# Side-chain recognition between a minibinder and an adenine methyltransferase

The target was an adenine methyltransferase from the Terrabacteria group.

Target sequence: MGGHRVFCNPPYGREIGKWVEKAFRTNEDHGNLVVMLLPARTDTKWFHDYIYHKAEIRFIRGRLKFGDSKNSAPFPSMVVVYGQKGN

Starting minibinder: SALLDRYFRALVRVNERNNRRMGRDIGIVIELDRRGAVKIRPASRRFSAADKAELRRFARRAYIILARILYGPADAPPEPRITVSPRPAAQ

Structure prediction before any mutation:
Amino acid sequence: MGGHRVFCNPPYGREIGKWVEKAFRTNEDHGNLVVMLLPARTDTKWFHDYIYHKAEIRFIRGRLKFGDSKNSAPFPSMVVVYGQKGN
Amino acid sequence: SALLDRYFRALVRVNERNNRRMGRDIGIVIELDRRGAVKIRPASRRFSAADKAELRRFARRAYIILARILYGPADAPPEPRITVSPRPAAQ
């Protein structure tokens, strides 16, 4: 699976950290470029374990909502990039 | 850099549109290669034929943007060959 490029918008539930770990490992093990769309929860274990000082982060100005629900609180988001490795 | 930010914001908007049209928050992985193969993998199990058609439309819209991010502005990206392939619940 080397050479593939990946975009991942994981489910935003309790398992999100496992998706983040898998993206990190995919880049570490195979060098694939991986781009993730994630909530900007910088206080989490998965952020510090797999993103902070390990990936490029682009914070999205404003807040995103999923769906048209007036009761759904918008949240801050970030794009996380694990850069392609040529090695 | 400002151009990449615009591309990423456009990708976010396309993703939000897909979530709205599908009527639910599902996890999605898109895998691309330089030859135009595009695999779209919902995190959940199988989808209806209508869901698959919507996922193909999403993949085409996302591909236009992702190709700019991934291949750079000088290359003409190949015509996408899109496959919908649900992933097992392994994560």

All structures and effects described here were computed, and none was confirmed by experiment.

## The binder's first strand and first helix

The first variant introduced I28P into the starting design, the initial template for comparison. Binder I28 lay in the first strand and formed a backbone hydrogen bond with target N9. Predicted affinity decreased sharply, and no reliable binding arrangement emerged. Proline lacks an amide hydrogen and fits poorly into a regular strand, so it probably disrupted the pairing of the two backbones.

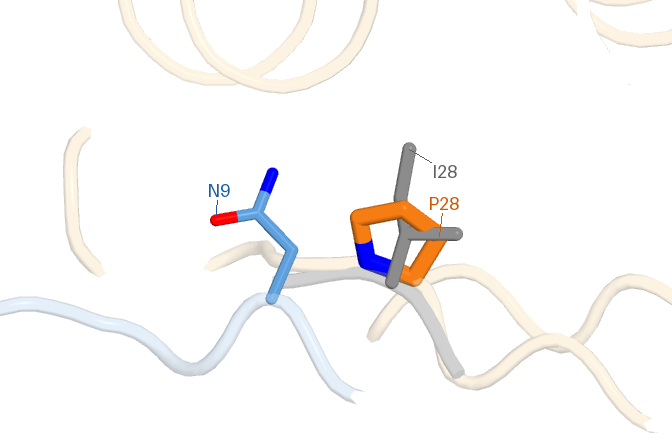
I28P beside target N9, with the old side chain in gray, the new one in orange and the target in blue. Here and below, any dashes link polar atoms that lie close in one sampled model; the discussion ignores those that don't recur across predictions.

D5E and F8I were combined in the first helix, where binder D5 formed a salt bridge with target R58 and binder F8 rested against target R58 and V79. The pair was disfavored by the calculation. E5 only grazed R58, and I8 reached V79 but not R58, although binder R87 gained contact with target W19. Both substitutions loosened the hold on the same arginine, a plausible cause that could not be assigned to either alone.

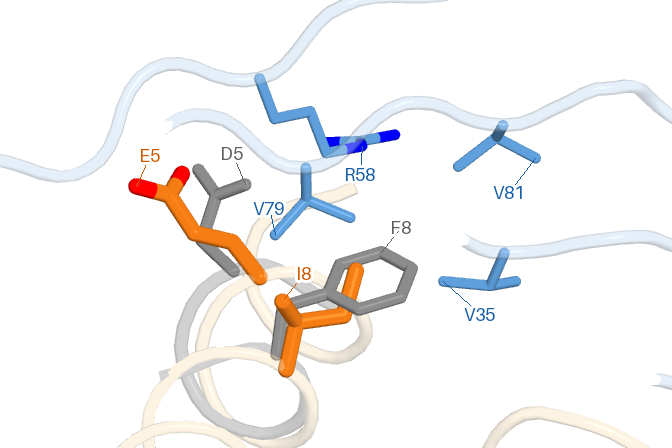
F8I and D5E with target V35, R58, V79 and V81.

Another variant paired L11N with L32V. Binder L11, in the first helix, lay against target F7, while the backbone of binder L32, in the strand, hydrogen-bonded to that of target R5. This variant was predicted to bind far more weakly, and its position on the target was uncertain. A polar amide would be a poor partner for the phenyl ring, though the shorter valine may also have contributed.

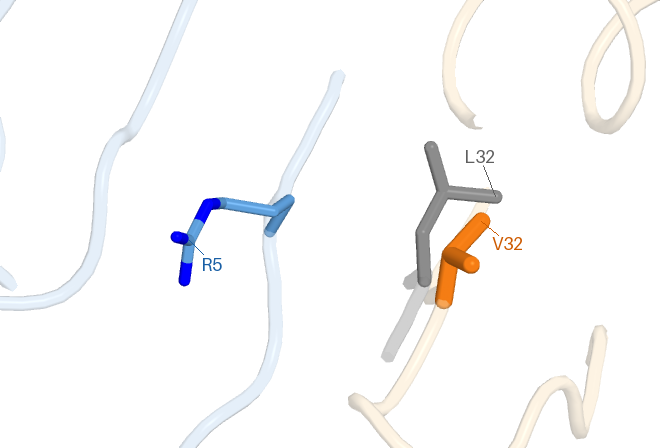
L32V beside target R5.

L11G alone removed the binder side chain that met target F7. It too ranked far lower, with no dependable model of the complex. Glycine offers almost no nonpolar surface and tends to destabilize helices. Together, the two variants suggested that position 11 needed a substantial hydrophobic residue.

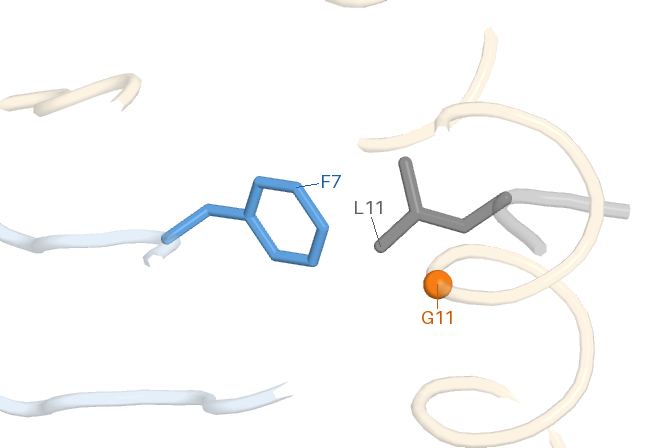
L11G near target F7, with the variant superimposed on the earlier design's pose.

## Around target R58 and F7

F8Y and I30M were then made in the still unchanged template. Binder F8 touched target R58 and V79, and binder I30 met target F7 through both its side chain and a backbone hydrogen bond. Predicted affinity increased greatly, and this variant became the template. Y8 and M30 kept those contacts. Elsewhere, binder N19 gained a hydrogen bond to target N9, binder E31 reached target H4 and binder F58 reached target F7, while binder V29 left target C8. Tyrosine preserves the aromatic ring and methionine is flexible, so the pair may have allowed a closer overall fit. Their separate contributions were unresolved.

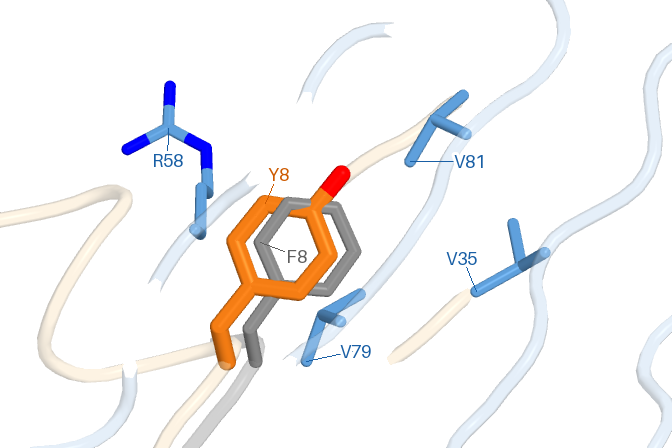
F8Y with target V35, R58, V79 and V81.

The next variant carried I28L and L70V. Binder I28 made the backbone bond to target N9, and binder L70, in the second helix, touched target R5 and L33. Predicted affinity was essentially unchanged, and the template was retained. L28 kept the bond and added contact with F7 of the target, whereas the shorter V70 no longer reached L33. Binder L4, M30 and E31 also lost side-chain contacts. Gains and losses may have canceled.

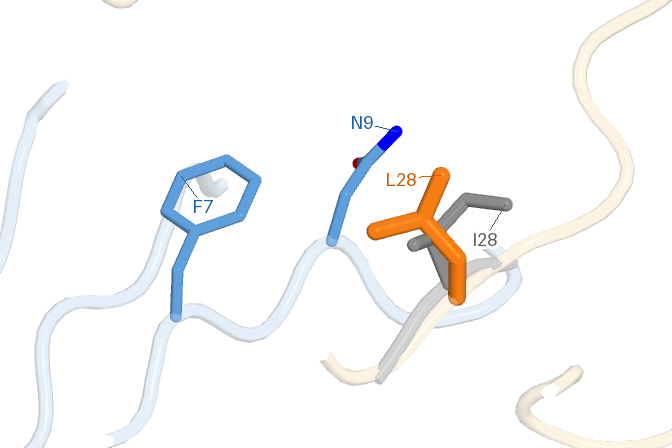
I28L with target F7 and N9.

Y8M was combined with A90E. Binder Y8 lay against target R58 and V79, and binder A90, near the C terminus, made a backbone hydrogen bond to target K22. The combination was predicted to diminish binding. M8 still touched both partners, but E90 found no lasting contact, despite a charge opposite to that of the lysine. Either the missing flat ring or the lost bond could have been responsible.

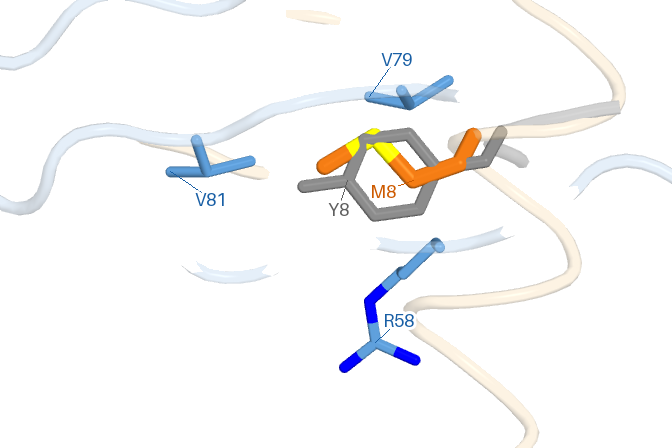
Y8M with target R58, V79 and V81.

D5N and F58I altered both binder helices: D5 formed the salt bridge to target R58, and F58 touched target F7. The variant ranked far lower. The binder settled in a different position, with N5 merely brushing target I60 and L64 and I58 making no persistent contact. Binder Y8, V12 and N15 lost their contacts with target R58, I60 and L37, respectively. Removing a charge pair and an aromatic contact together probably left the binder poorly anchored.

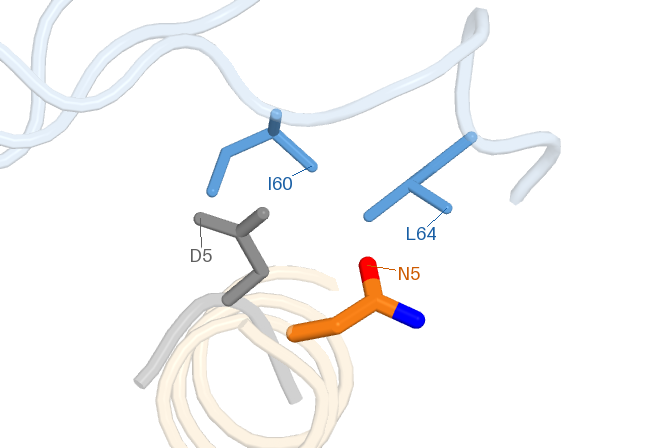
D5N with target I60 and L64, with the old binder superimposed on the new pose.

## The binder's loop and second helix

R24L was paired with L66E. Binder R24, in the loop before the first strand, touched target Y12, and binder L66, in the second helix, touched target F7. Predicted affinity decreased steeply. L24 contacted target Y12, F66 and F75, while E66 exchanged F7 for a salt bridge with target R5. The binder also lost contacts with target R58, L33 and K22. The new interactions may have been outweighed by the cost of putting a carboxylate in a hydrophobic site, although the loss of the arginine could also have mattered.

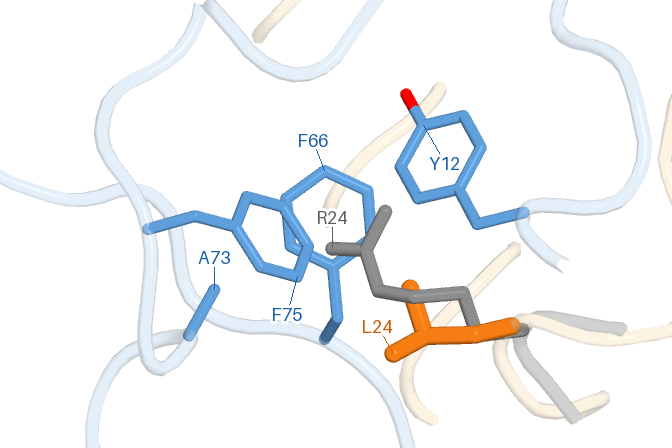
R24L with target Y12, F66, A73 and F75.

L70F enlarged the binder residue that lay against target R5 and L33. It was predicted to bind more tightly and became the new template. F70 kept both partners, extended to target V6 and V35, and hydrogen-bonded to the backbone at target R5. Binder Y71 gained a hydrogen bond to the backbone of target G3, while binder A90 lost its bond to target K22. The broad ring probably covered this largely nonpolar patch more completely than leucine had.

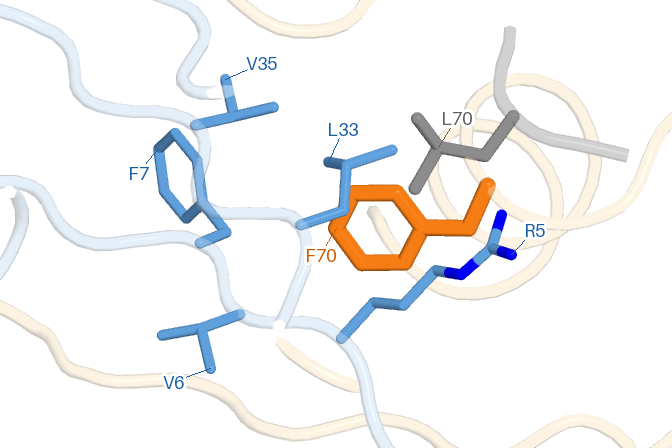
L70F with target R5, V6, F7, L33 and V35.

## Around target N9 and F66

I28N placed a polar side chain at the binder position whose backbone paired with target N9. The calculation strongly disfavored it. The backbone bond survived, but binder N19 lost its hydrogen bond to N9, and binder Y8 lost contact with target V35 and V81. Since leucine had been tolerated here, albeit alongside another substitution, the position seemed to need a hydrophobic side chain as well as an intact backbone bond, perhaps to seat the strand.

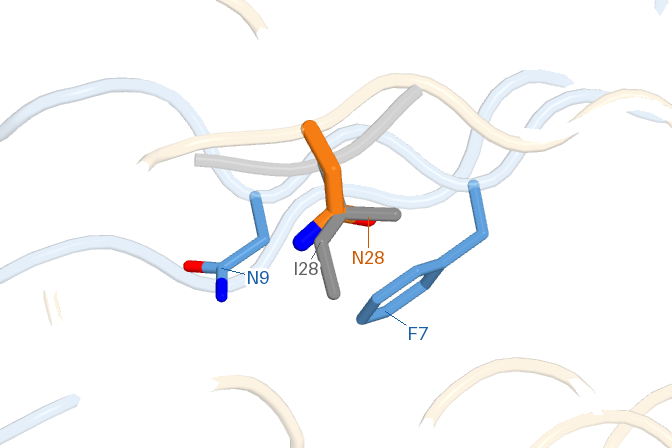
I28N with target F7 and N9.

N15I changed a residue in the binder's first helix that hydrogen-bonded to target N9 and touched target L37. It ranked about level with the template and was not carried forward. I15 gave up the hydrogen bond and nestled among target F7, L37 and F66, with smaller gains and losses elsewhere. Nonpolar contact apparently compensated for the polar one at a site offering both kinds of partner.

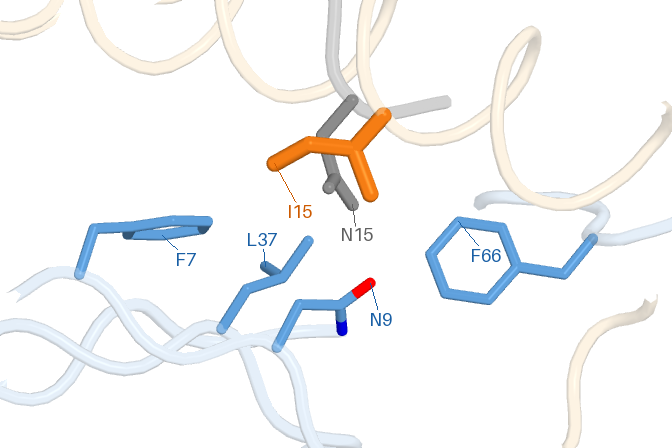
N15I with target F7, N9, L37 and F66.

R24I returned to the binder loop, where R24 now lay against target Y12 and F66. Predicted affinity decreased. I24 retained only F66, and binder L4 and D33 lost contact with target R58 and H4, although binder A90 regained its bond to target K22. Arginine's length and flat, charged tip can suit aromatic neighbors, which might explain why neither variant with a branched aliphatic residue here was favored.

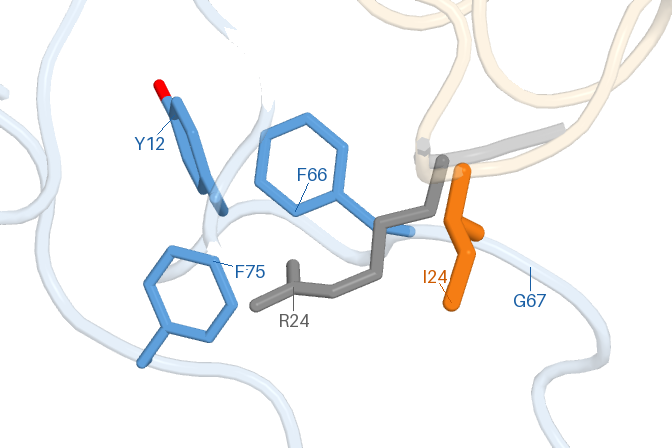
R24I with target Y12, F66, G67 and F75.

## The margins of the interface

E31Y replaced a binder strand residue that touched target H4. The calculation showed no clear preference, so the template stood. Y31 kept H4 and also reached target V6, but the added contact brought no evident benefit.

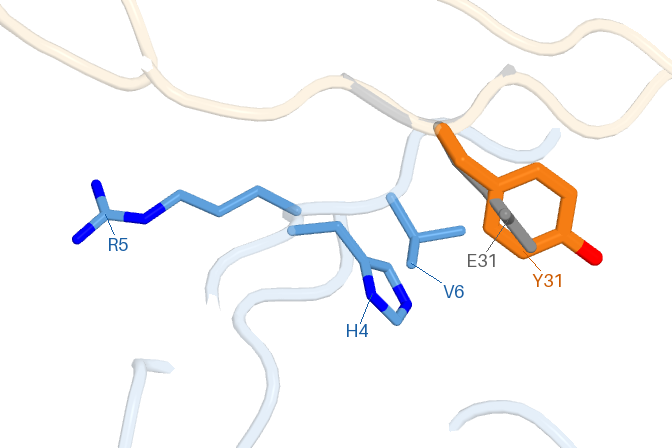
E31Y with target H4, R5 and V6.

R20W and Q91N changed two peripheral binder residues. R20, in the first helix, only skimmed target K65 and G67, and the terminal Q91 had a similarly slight contact with target K22. The variant was predicted to bind much more weakly. N91 remained marginal, whereas W20 lay against target F7, N9, L37 and F66. Binder L4 and Y7 found new partners, but binder Y8 lost target V35, V79 and V81. The bulky indole may have claimed the central surface at the expense of the helix's established fit, though it was not tested alone.

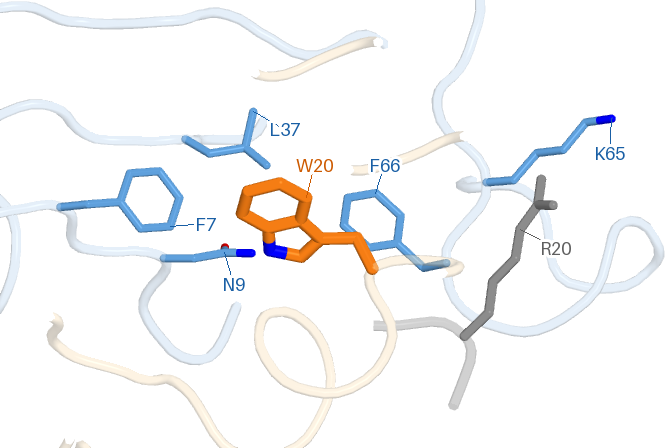
R20W with target F7, N9, L37, K65 and F66, with the old binder superimposed on the new pose.

F70Q replaced the binder ring that spanned target R5, V6, L33 and V35. It was predicted to diminish binding. Q70 retained R5 and L33 but lost both valines and the backbone hydrogen bond. Binder D25 reached target F66, while binder L4, N15 and N19 lost contacts. A narrower, polar side chain probably covered the patch less well, consistent with the advantage of phenylalanine over leucine.

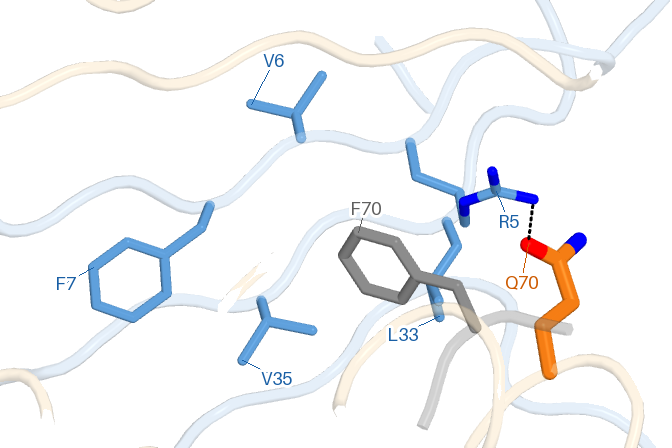
F70Q with target R5, V6, F7, L33 and V35.

## The interface as a whole

The best design carried F8Y, I30M and L70F. It ranked far higher than the starting design, and its interface was predicted with confidence.

Final minibinder: SALLDRYYRALVRVNERNNRRMGRDIGIVMELDRRGAVKIRPASRRFSAADKAELRRFARRAYIILARIFYGPADAPPEPRITVSPRPAAQ

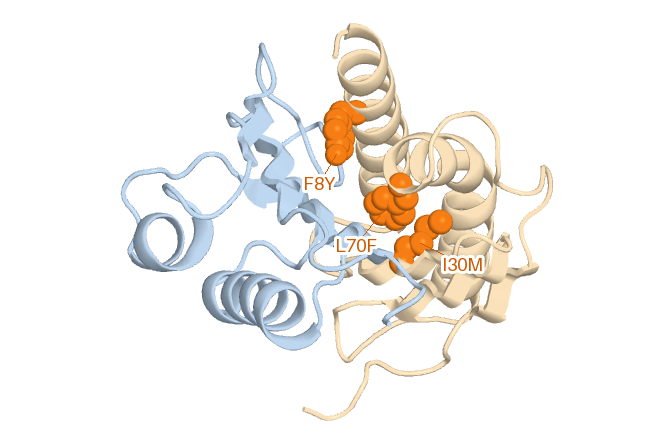
The final complex, with the target in pale blue, the binder in pale orange and the side chains that differ from the start as orange spheres.

The predictions favored a binder strand whose residues 28, 30 and 32 paired with the backbone of target N9, F7 and R5, with a hydrophobic side chain at 28. Target F7 was best served by nonpolar neighbors, notably binder L11, along with F58 and L66. Aromatic residues were favored on either side: binder Y8 against target V35, R58, V79 and V81, and binder F70 against target R5, V6, L33 and V35. The preferred designs also kept binder D5 opposite target R58 and binder R24 beside target Y12 and F66. The evidence for positions 5, 8, 30, 58 and 66 came only from paired substitutions.

Binder position 15 accepted asparagine or isoleucine, and position 31 glutamate or tyrosine. The calculations argued against proline or asparagine at 28, glycine at 11, isoleucine at 24 and glutamine at 70 and, less directly, against a polar residue at 11, a negative charge at 66 or tryptophan at 20. New contacts were no guarantee of higher predicted affinity, particularly when established ones were lost.